# Reading an antibody interface against a DUF2249 protein

The target is a DUF2249 domain-containing protein from Pseudomonadota, possibly a single domain of it. Its site is mostly helical, combining acidic and hydrophobic side chains with a pair of loop prolines.

Target sequence: MNAGTPHIHHIDVRGLEPPEPLERVLDALETLPASDHLCMLIEREPRPLYRILAHNGYGHSTTVLPDYQYEVRIWRRAPDA

Starting antibody Fv: VH: QVQLQESGPGLVKPSETLSLTCTVSGFSVGNDLLHWVRQAPGKGLEWLGVIDYDGETSYNTPFTSRLTISVDTSKNQFSLKLSSVTAADTAVYYCARLLYYRDPHWGQGTLVTVSS VL: EIVLTQSPDFQSVTPKEKVTITCRASQSLEKYLHWYQQKPDQSPKLLIKHISTLESGIPSRFSGSGSGTDFTLTINSLEAEDAATYYCQQIEDYPWTFGQGTKLEIK

The two are predicted to dock like this:
């Protein structure tokens, strides 16, 4: 049992215009192992993504970085009980 | 591996509703733009409509009153219903994931014949 | 609605020759113009995306060019396997539309 840190995959979508960042993150999620997390680096807060993630069973955590950069960590939520 | 597969009746009577299901694997129907495209025998490709990530639909103009595209996330399927069909609706129907940047994926197509 | 008009509708071409197919849009397109190949009884296959970007696995004899309302698919040194119907498609605005198609035959 690993109670510690999940394996984290990284993508960098800075400099890309919508809808390319959304498509890239969703593509990465299609191949993400269920126990792993995805960490995305982006230059604007991707608010439309949050609703899509929730609808499709993902959780997220967003960290604001200097110079209007954002780090979004994404994982599969456990099924609702 | 992304795959899409059309299923449904190959023969539909005039005035009835044509109903098709697309079963997908390799992706979640909630994560993509999902389209129906058709091709009448010997004719070109005709885009019918799309359902997006939020369940919003956009239909080609001639079909706005007859076409319904819907998603069933629990079965990982999306579907097409076309009401009041005529012989002009005889075509091969494709389901597809068509995106702005990511690679497209098409089903193999299914022929639907509208005949008495 | 953006109408795409292809030219020619049909072309019979000798192997090894260069083939040019044109697509004219009723409105200017920024970059969302694709080219598809379709062989009999097969699903459409993407060749070129965003006017000029060659899709992975497509032979380099295929190329795309153009801007505004005028776009071109070029096949350098035609091969027998290139006999097919070719469609341009725009995804700039809904409804997405296809050109009427250009059928190529080898002869």
């Amino acid at each position: 049992m690993n109670a510690g840190t999940p394996h984290i995959h990284h993508i960098d979508v800075r400099g890309l215009e919508p809808p390319e960042p959304l498509e890239r993150v969703l593509d990465a999620l299609e191949t993400l192992p269920a126990s792993d997390h995805l960490c995305m680096l982006i230059e604007r807060e991707p608010r439309p993504l949050y609703r899509i993630l929730a609808h499709n069973g993902y959780g997220h955590s967003t960290t604001v970085l200097p110079d209007y950069q954002y780090e979004v960590r994404i994982w599969r939520r456990a099924p609702d009980a | 591996q992304v795959q899409l597969q059309e299923s449904g009746p190959g023969l539909v009577k005039p005035s009835e509703t044509l109903s098709l299901t697309c079963t997908v694997s390799g992706f979640s129907v909630g994560n993509d733009l999902l389209h129906w495209v058709r091709q009448a025998p010997g004719k070109g490709l005709e885009w019918l409509g799309v359902i997006d990530y939020d369940g919003e639909t956009s239909y080609n103009t001639p079909f706005t009153s007859r076409l319904t595209i819907s998603v069933d996330t629990s079965k990982n399927q999306f579907s097409l219903k076309l009401s009041s069909v005529t012989a002009a609706d005889t075509a091969v129907y494709y389901c597809a994931r068509l995106l702005y940047y990511r690679d497209p994926h098409w089903g193999q197509g299914t022929l639907v014949t509208v005949s008495s | 609605e953006i109408v795409l008009t292809q030219s020619p509708d049909f072309q019979s071409v000798t192997p090894k020759e260069k083939v040019t197919i044109t697509c004219r849009a009723s409105q200017s397109l920024e970059k969302y113009l694709h080219w598809y190949q379709q062989k009999p009884d097969q699903s459409p296959k993407l060749l070129i995306k965003h006017i000029s970007t060659l899709e992975s696995g497509i032979p380099s004899r295929f190329s795309g060019s153009g801007s505004g309302t005028d776009f071109t698919l070029t096949i350098n040194s035609l091969e027998a396997e290139d006999a097919a119907t070719y469609y341009c498609q725009q995804i700039e605005d809904y409804p997405w539309t296809f050109g009427q198609g250009t059928k190529l035959e080898i002869k």

Every structure and binding outcome here is computed, not measured. H: and L: mark the antibody's heavy and light chains, and target residues have no prefix. Numbering is sequential along each chain.

Each variant is made from, and compared with, the best design so far, which I call the baseline.

## 1. H:Asn31 to Leu

In CDR-H1, H:Asn31 rests against Leu26 and hydrogen bonds to Asn56. The predicted verdict with leucine here: greatly improved binding. This becomes the baseline.

H:Leu31 touches Asn56 but keeps neither original interaction, so the contacts don't explain the gain. Possibly leucine is cheaper to bury than an amide, which must shed water.

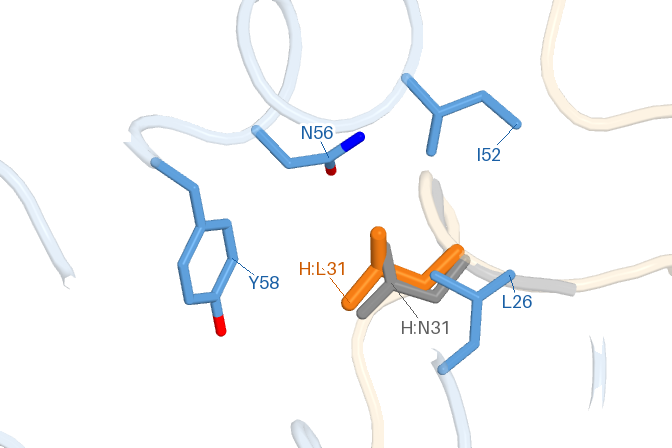
H:Asn31 to Leu near Leu26, Ile52, Asn56 and Tyr58, with the old side chain gray, the new one orange and target residues blue. Throughout, dashed lines are the polar contacts of just the one model drawn; a bond that most other predictions lack is treated as absent in the text.

## 2. H:Ser28 to His and H:Tyr101 to Lys

H:Ser28 hydrogen bonds to Asn56. In CDR-H3, H:Tyr101 lies against Pro19, Glu20 and Glu23, with a backbone hydrogen bond to Glu23. The computed verdict on this pair is sharply reduced binding.

No reliable pose emerges. Losing the tyrosine ring may matter, but the two effects can't be separated.

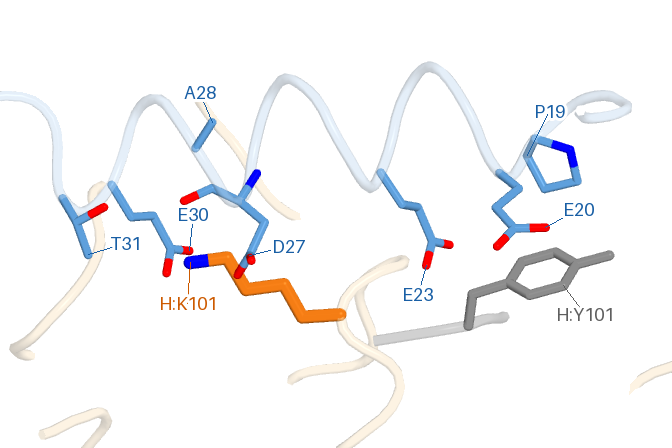
H:Tyr101 to Lys, overlaid on the earlier pose near Pro19, Glu20 and Glu23.

## 3. H:Tyr101 to Asn

Here only the tyrosine covering Pro19, Glu20 and Glu23 changes. What this variant does to predicted binding is reduce it greatly.

H:Asn101 keeps the Glu20 contact and the backbone bond to Glu23. H:Leu31 gains contact with Glu30, but H:Ser28 loses its hydrogen bond, and H:Arg102 loses its Glu23 packing and Glu30 salt bridge. A small amide probably braces the loop less well than a ring.

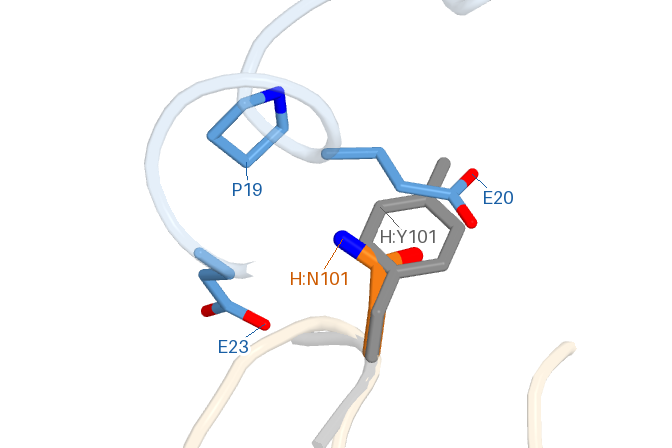
H:Tyr101 to Asn beside Pro19, Glu20 and Glu23.

## 4. H:Tyr101 to Ser

Serine replaces the same ring over Pro19, Glu20 and Glu23. Owing to this substitution, the modelled complex weakens severely.

The antibody can't be placed with confidence. Both residues carry a hydroxyl, so that group alone apparently can't do tyrosine's job.

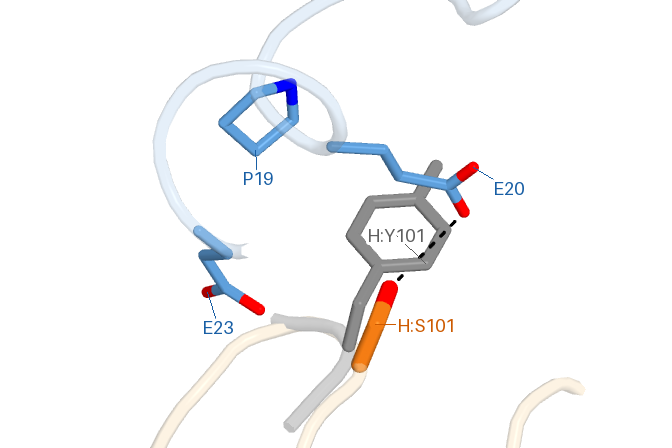
H:Tyr101 to Ser with Pro19, Glu20 and Glu23.

## 5. H:Ser28 to Asp and H:Gly30 to Val

Both original residues hydrogen bond to Asn56, H:Gly30 through a backbone bond. Introduced into the baseline, the pair produces a loss in predicted binding.

H:Asp28 has no stable contact, and H:Val30 merely leans on Asn56. The missing hydrogen bonds are a likely cause, though neither substitution is isolated.

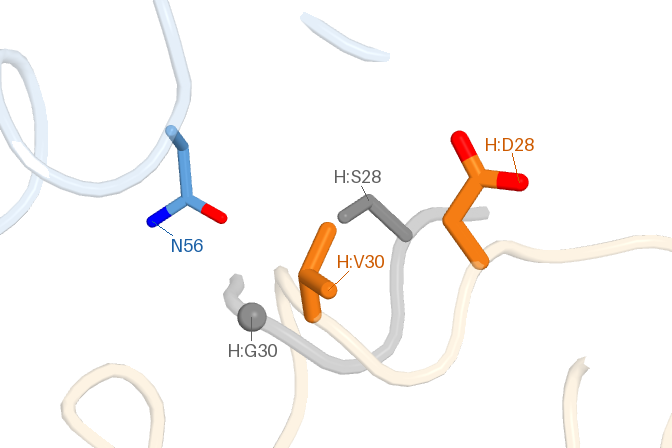
H:Gly30 to Val and H:Ser28 to Asp around Asn56.

## 6. H:Phe27 to Glu and H:Arg102 to Lys

H:Phe27 touches Glu30. H:Arg102 lies along Glu23 and Asp27, makes a backbone hydrogen bond to Glu23, and forms salt bridges with Asp27 and Glu30. When both substitutions enter the baseline, computed binding is greatly weakened.

There is no trustworthy pose to inspect. Glutamate may be repelled by Glu30, and lysine keeps arginine's charge without its broad hydrogen-bonding group. Either could contribute.

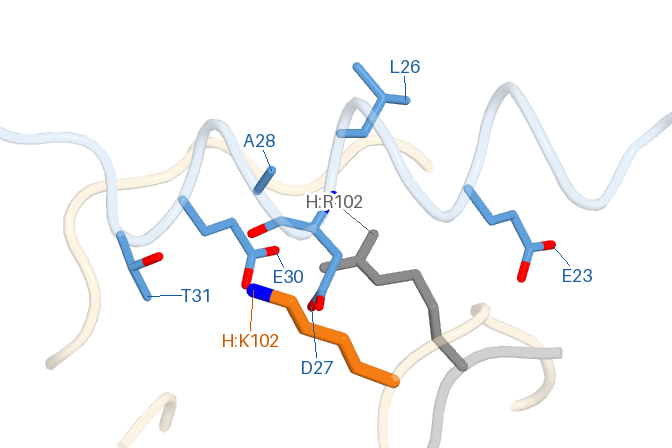
H:Arg102 to Lys, overlaid on the earlier pose near Glu23, Asp27 and Glu30.

## 7. H:Leu99 to Asn and H:Arg102 to Val

H:Leu99 sits against Glu23, while H:Arg102 engages Glu23, Asp27 and Glu30. The predicted binding verdict for this pair: much worse.

The pose is again uncertain. Valine can't form salt bridges, a plausible cause, although the asparagine may also play a part.

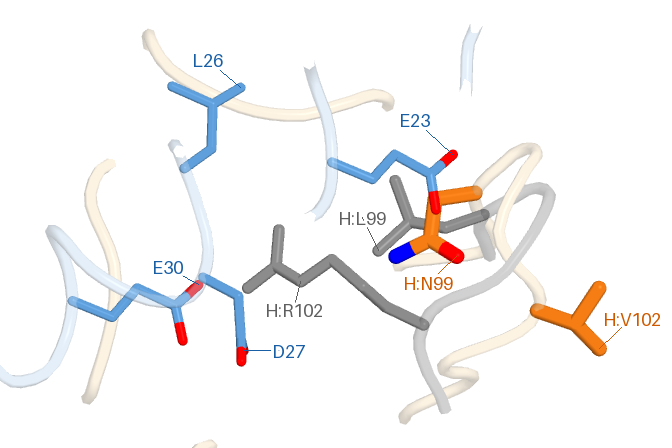
H:Arg102 to Val and H:Leu99 to Asn, overlaid on the earlier pose near Glu23, Leu26, Asp27 and Glu30.

## 8. H:Arg102 to His

This changes only the arginine bridging Asp27 and Glu30. The verdict on histidine is a large drop in expected binding.

No dependable pose is found. Histidine is shorter and mostly neutral, which suggests that this acidic patch needs reach and positive charge.

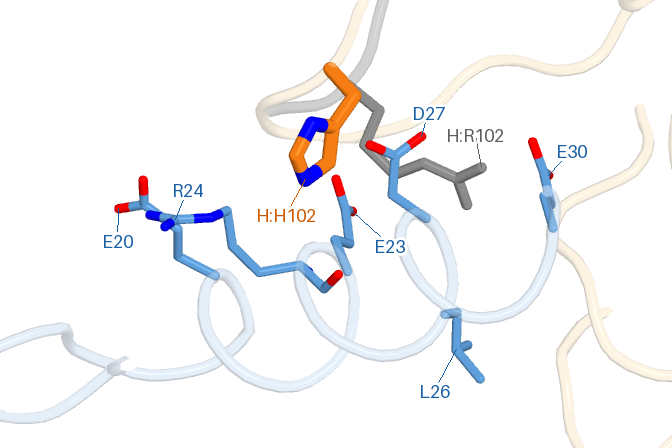
H:Arg102 to His, overlaid on the earlier pose near Glu23, Asp27 and Glu30.

## 9. H:Asp54 to Leu and H:Leu99 to Gly

In CDR-H2, H:Asp54 forms a salt bridge with Arg51, while H:Leu99 contacts Glu23 from CDR-H3. What this variant does to modelled binding is improve it, and both substitutions carry forward.

H:Leu54 nestles against Arg51, Ile52 and His55, while H:Gly99 only grazes Glu23. H:Leu31 picks up Leu26 and Tyr58, and H:Tyr53 gains a backbone bond to Asn56. H:Ser28 loses its Asn56 bond, and H:Tyr101 its Glu23 packing. Broader nonpolar contact may outweigh the lost salt bridge, but glycine could also help by relaxing its loop.

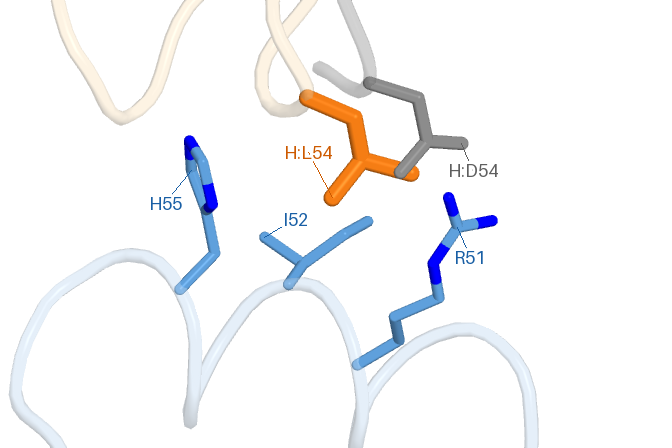
H:Asp54 to Leu beside Arg51, Ile52 and His55.

## 10. H:Asp32 to Asn

H:Asp32 sits close to Glu30, another negative charge. Owing to this substitution, the complex is predicted to strengthen, giving a new baseline.

H:Asn32 hydrogen bonds to Glu30, as does H:Ser28, including through a backbone bond. H:Leu31 trades Leu26 and Tyr58 for Glu30, which H:Phe27 no longer touches. The likely benefit is replacing repulsion with a hydrogen bond at almost the same side-chain size.

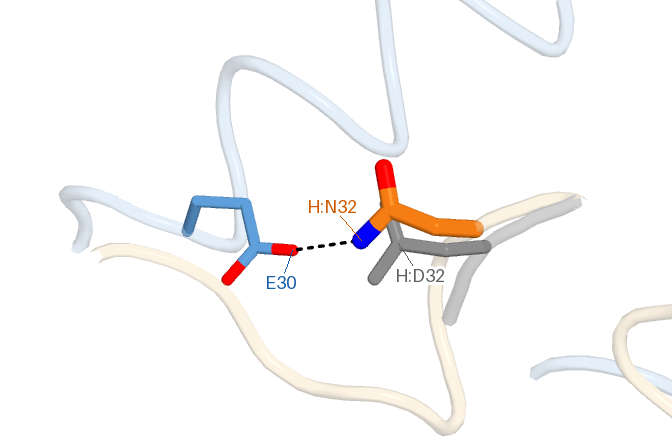
H:Asp32 to Asn next to Glu30.

## 11. H:Ser28 to Arg and L:Tyr32 to Leu

H:Ser28 now hydrogen bonds to Glu30, and L:Tyr32 in CDR-L1 just brushes Pro18 and Pro19. Introduced together, the substitutions produce essentially no net change in computed binding, so the baseline stays.

H:Arg28 keeps the backbone bond to Glu30 and bonds to Tyr58, but approaches the positive Arg76. L:Leu32 makes no lasting contact. Elsewhere, H:Leu31 reaches Leu29 and H:Tyr100 settles against Glu23. Gains and costs may cancel.

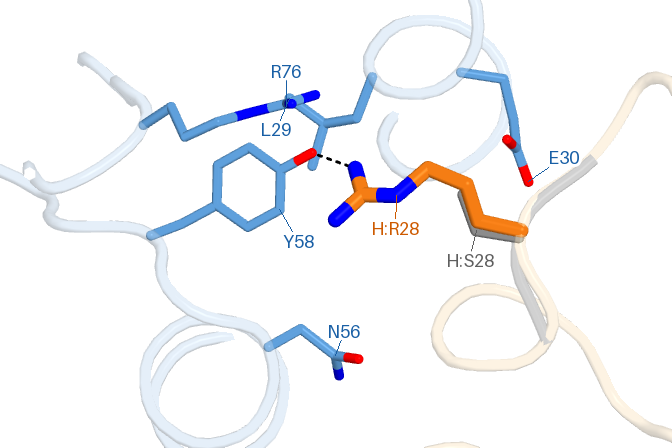
H:Ser28 to Arg near Glu30, Tyr58 and Arg76.

## 12. H:Tyr53 to Ile

H:Tyr53 covers Leu22, Leu26 and Ile52 and has a backbone bond to Asn56. When isoleucine is introduced, predicted binding is weakened.

H:Ile53 retains Leu26 and Ile52 but loses Leu22 and the Asn56 bond. H:Arg102 gains Leu26 contact and a Glu30 salt bridge, apparently without compensating. This hydrophobic patch probably favors the ring's reach.

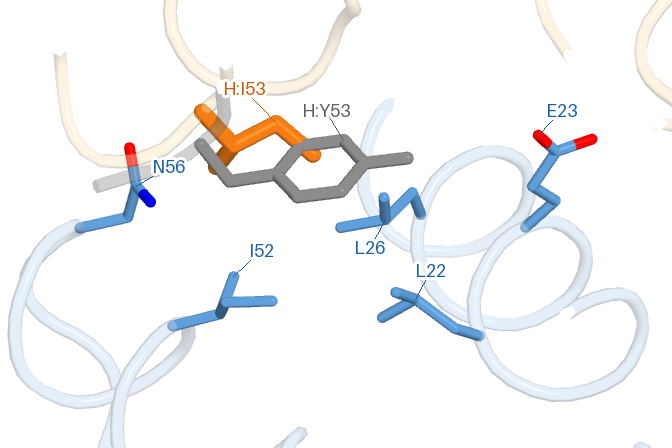
H:Tyr53 to Ile among Leu22, Leu26, Ile52 and Asn56.

## 13. H:Glu56 to Ser

H:Glu56 in CDR-H2 forms a salt bridge with Arg51. The modelled binding verdict with serine: about steady, and the baseline stays.

H:Ser56 has no persistent contact. The bridge seems to contribute little, as is common when water competes for the charges.

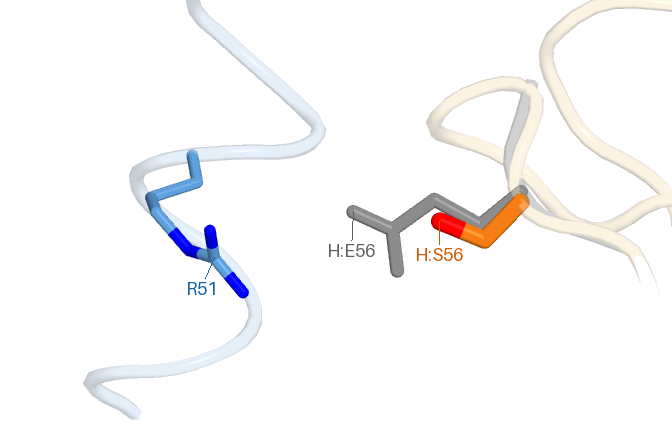
H:Glu56 to Ser near Arg51.

## 14. H:Tyr101 to His

In this baseline, H:Tyr101 touches Pro19 and Glu20 and keeps its backbone bond to Glu23. The verdict on histidine is essentially unchanged predicted binding, and tyrosine is retained.

H:His101 loses Pro19 but preserves the other interactions, while H:Leu31 gains packing with Leu26 and H:Tyr100 with Glu23. Asparagine made similar direct contacts and fared badly, so a flat aromatic ring may be what matters, though the baselines differ.

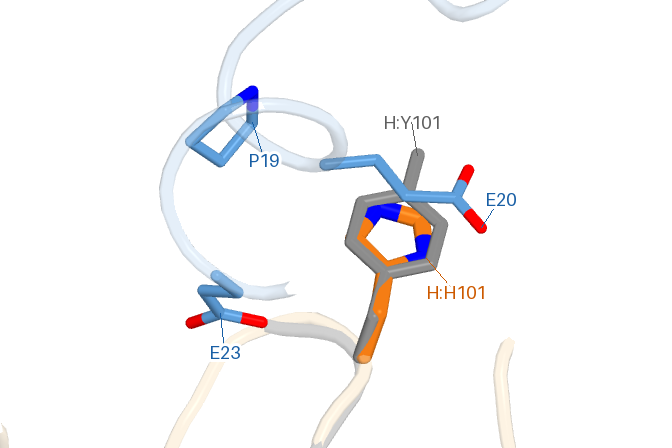
H:Tyr101 to His beside Pro19, Glu20 and Glu23.

## 15. H:Leu31 to Phe and H:Tyr53 to Val

H:Leu31 contacts Glu30 and Asn56, and H:Tyr53 spans Leu22, Leu26 and Ile52. What this pair does to expected binding is reduce it.

H:Phe31 adds Leu26, Leu29 and Tyr58, but H:Val53 holds only Ile52. The backbone bonds to Asn56 from H:53 and H:Gly30 disappear. These losses plausibly outweigh the added packing, although phenylalanine's own effect is unknown.

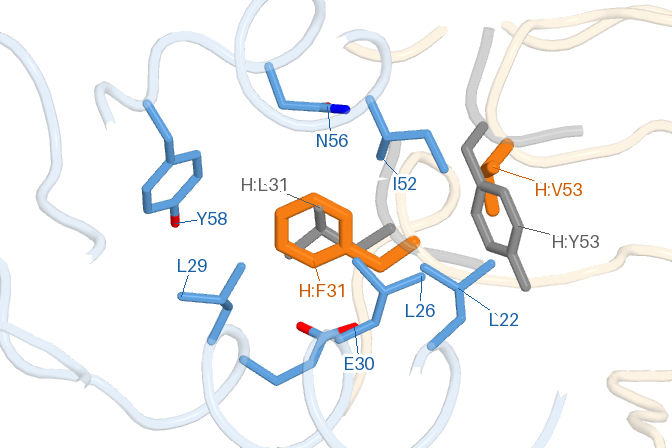
H:Leu31 to Phe and H:Tyr53 to Val around Leu22, Leu26, Ile52, Asn56 and Tyr58.

## 16. H:Tyr101 to Arg

Arginine replaces the ring lying on Pro19 and Glu20. Owing to this substitution, the computed complex weakens.

H:Arg101 loses Pro19 but keeps the other contacts and adds a salt bridge to Glu20. L:Lys31 also bridges to Glu20, and L:Tyr32 touches and hydrogen bonds to it. These polar gains apparently can't replace a ring, perhaps because of the cost of stripping water from charges.

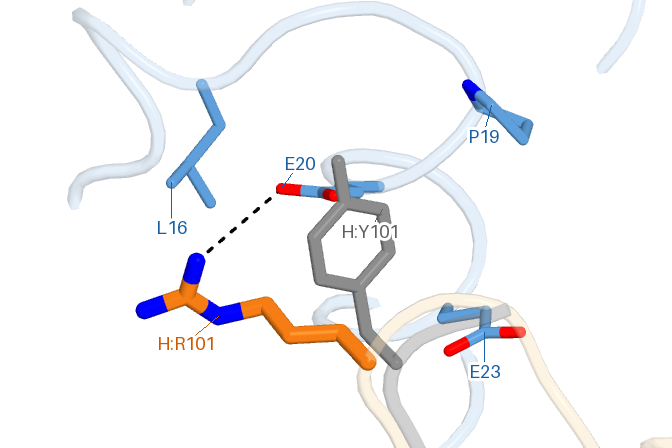
H:Tyr101 to Arg near Leu16, Pro19, Glu20 and Glu23.

## 17. H:Glu56 to Asp and L:Asp93 to Gly

H:Glu56 pairs with Arg51, while L:Asp93 in CDR-L3 has no stable target contact. Introduced into the baseline, the substitutions produce no appreciable change in predicted binding and aren't kept.

Neither new residue engages the target consistently, again suggesting that the Arg51 bridge is dispensable.

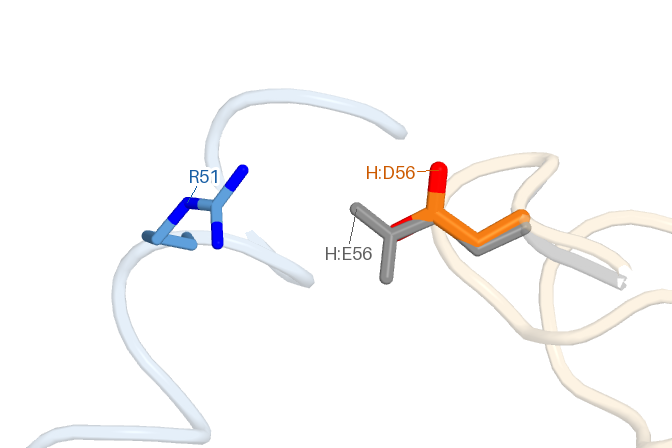
H:Glu56 to Asp near Arg51.

## What this target wants from a binder

The best design is variant 10, which carries H:Asn31 to Leu, H:Asp32 to Asn, H:Asp54 to Leu and H:Leu99 to Gly. It is predicted to bind far better than the start, with a confidently modelled interface.

Final sequence: VH: QVQLQESGPGLVKPSETLSLTCTVSGFSVGLNLLHWVRQAPGKGLEWLGVIDYLGETSYNTPFTSRLTISVDTSKNQFSLKLSSVTAADTAVYYCARLGYYRDPHWGQGTLVTVSS VL: EIVLTQSPDFQSVTPKEKVTITCRASQSLEKYLHWYQQKPDQSPKLLIKHISTLESGIPSRFSGSGSGTDFTLTINSLEAEDAATYYCQQIEDYPWTFGQGTKLEIK

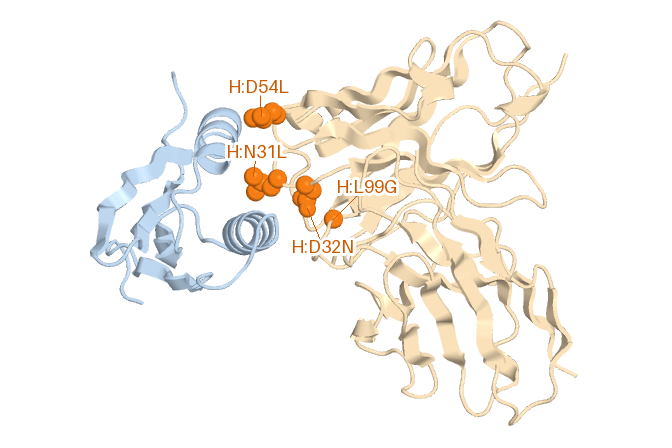
The whole final complex, with the target pale blue, the antibody pale orange and side chains that differ from the start as orange spheres.

The predictions favor an interface carried by the heavy chain. Along the acidic helix, they favor arginine at H:102 against Asp27, backbone bonds from H:100 through H:102 to Glu23, and a neutral hydrogen-bonding residue at H:32 facing Glu30. H:101 does best with an aromatic ring, either tyrosine or histidine.

For packing, they favor tyrosine at H:53 across Leu22, Leu26 and Ile52, and leucine at H:31. Leucine also looks suitable at H:54, though it is only tested alongside H:Gly99. Keeping H:Gly30 and its bond to Asn56 seems prudent, while H:56 tolerates change.

They argue against negative charge beside Glu30, smaller aliphatic residues at H:53, nonaromatic residues at H:101 and replacing H:Arg102. Extra salt bridges alone don't guarantee better predicted binding.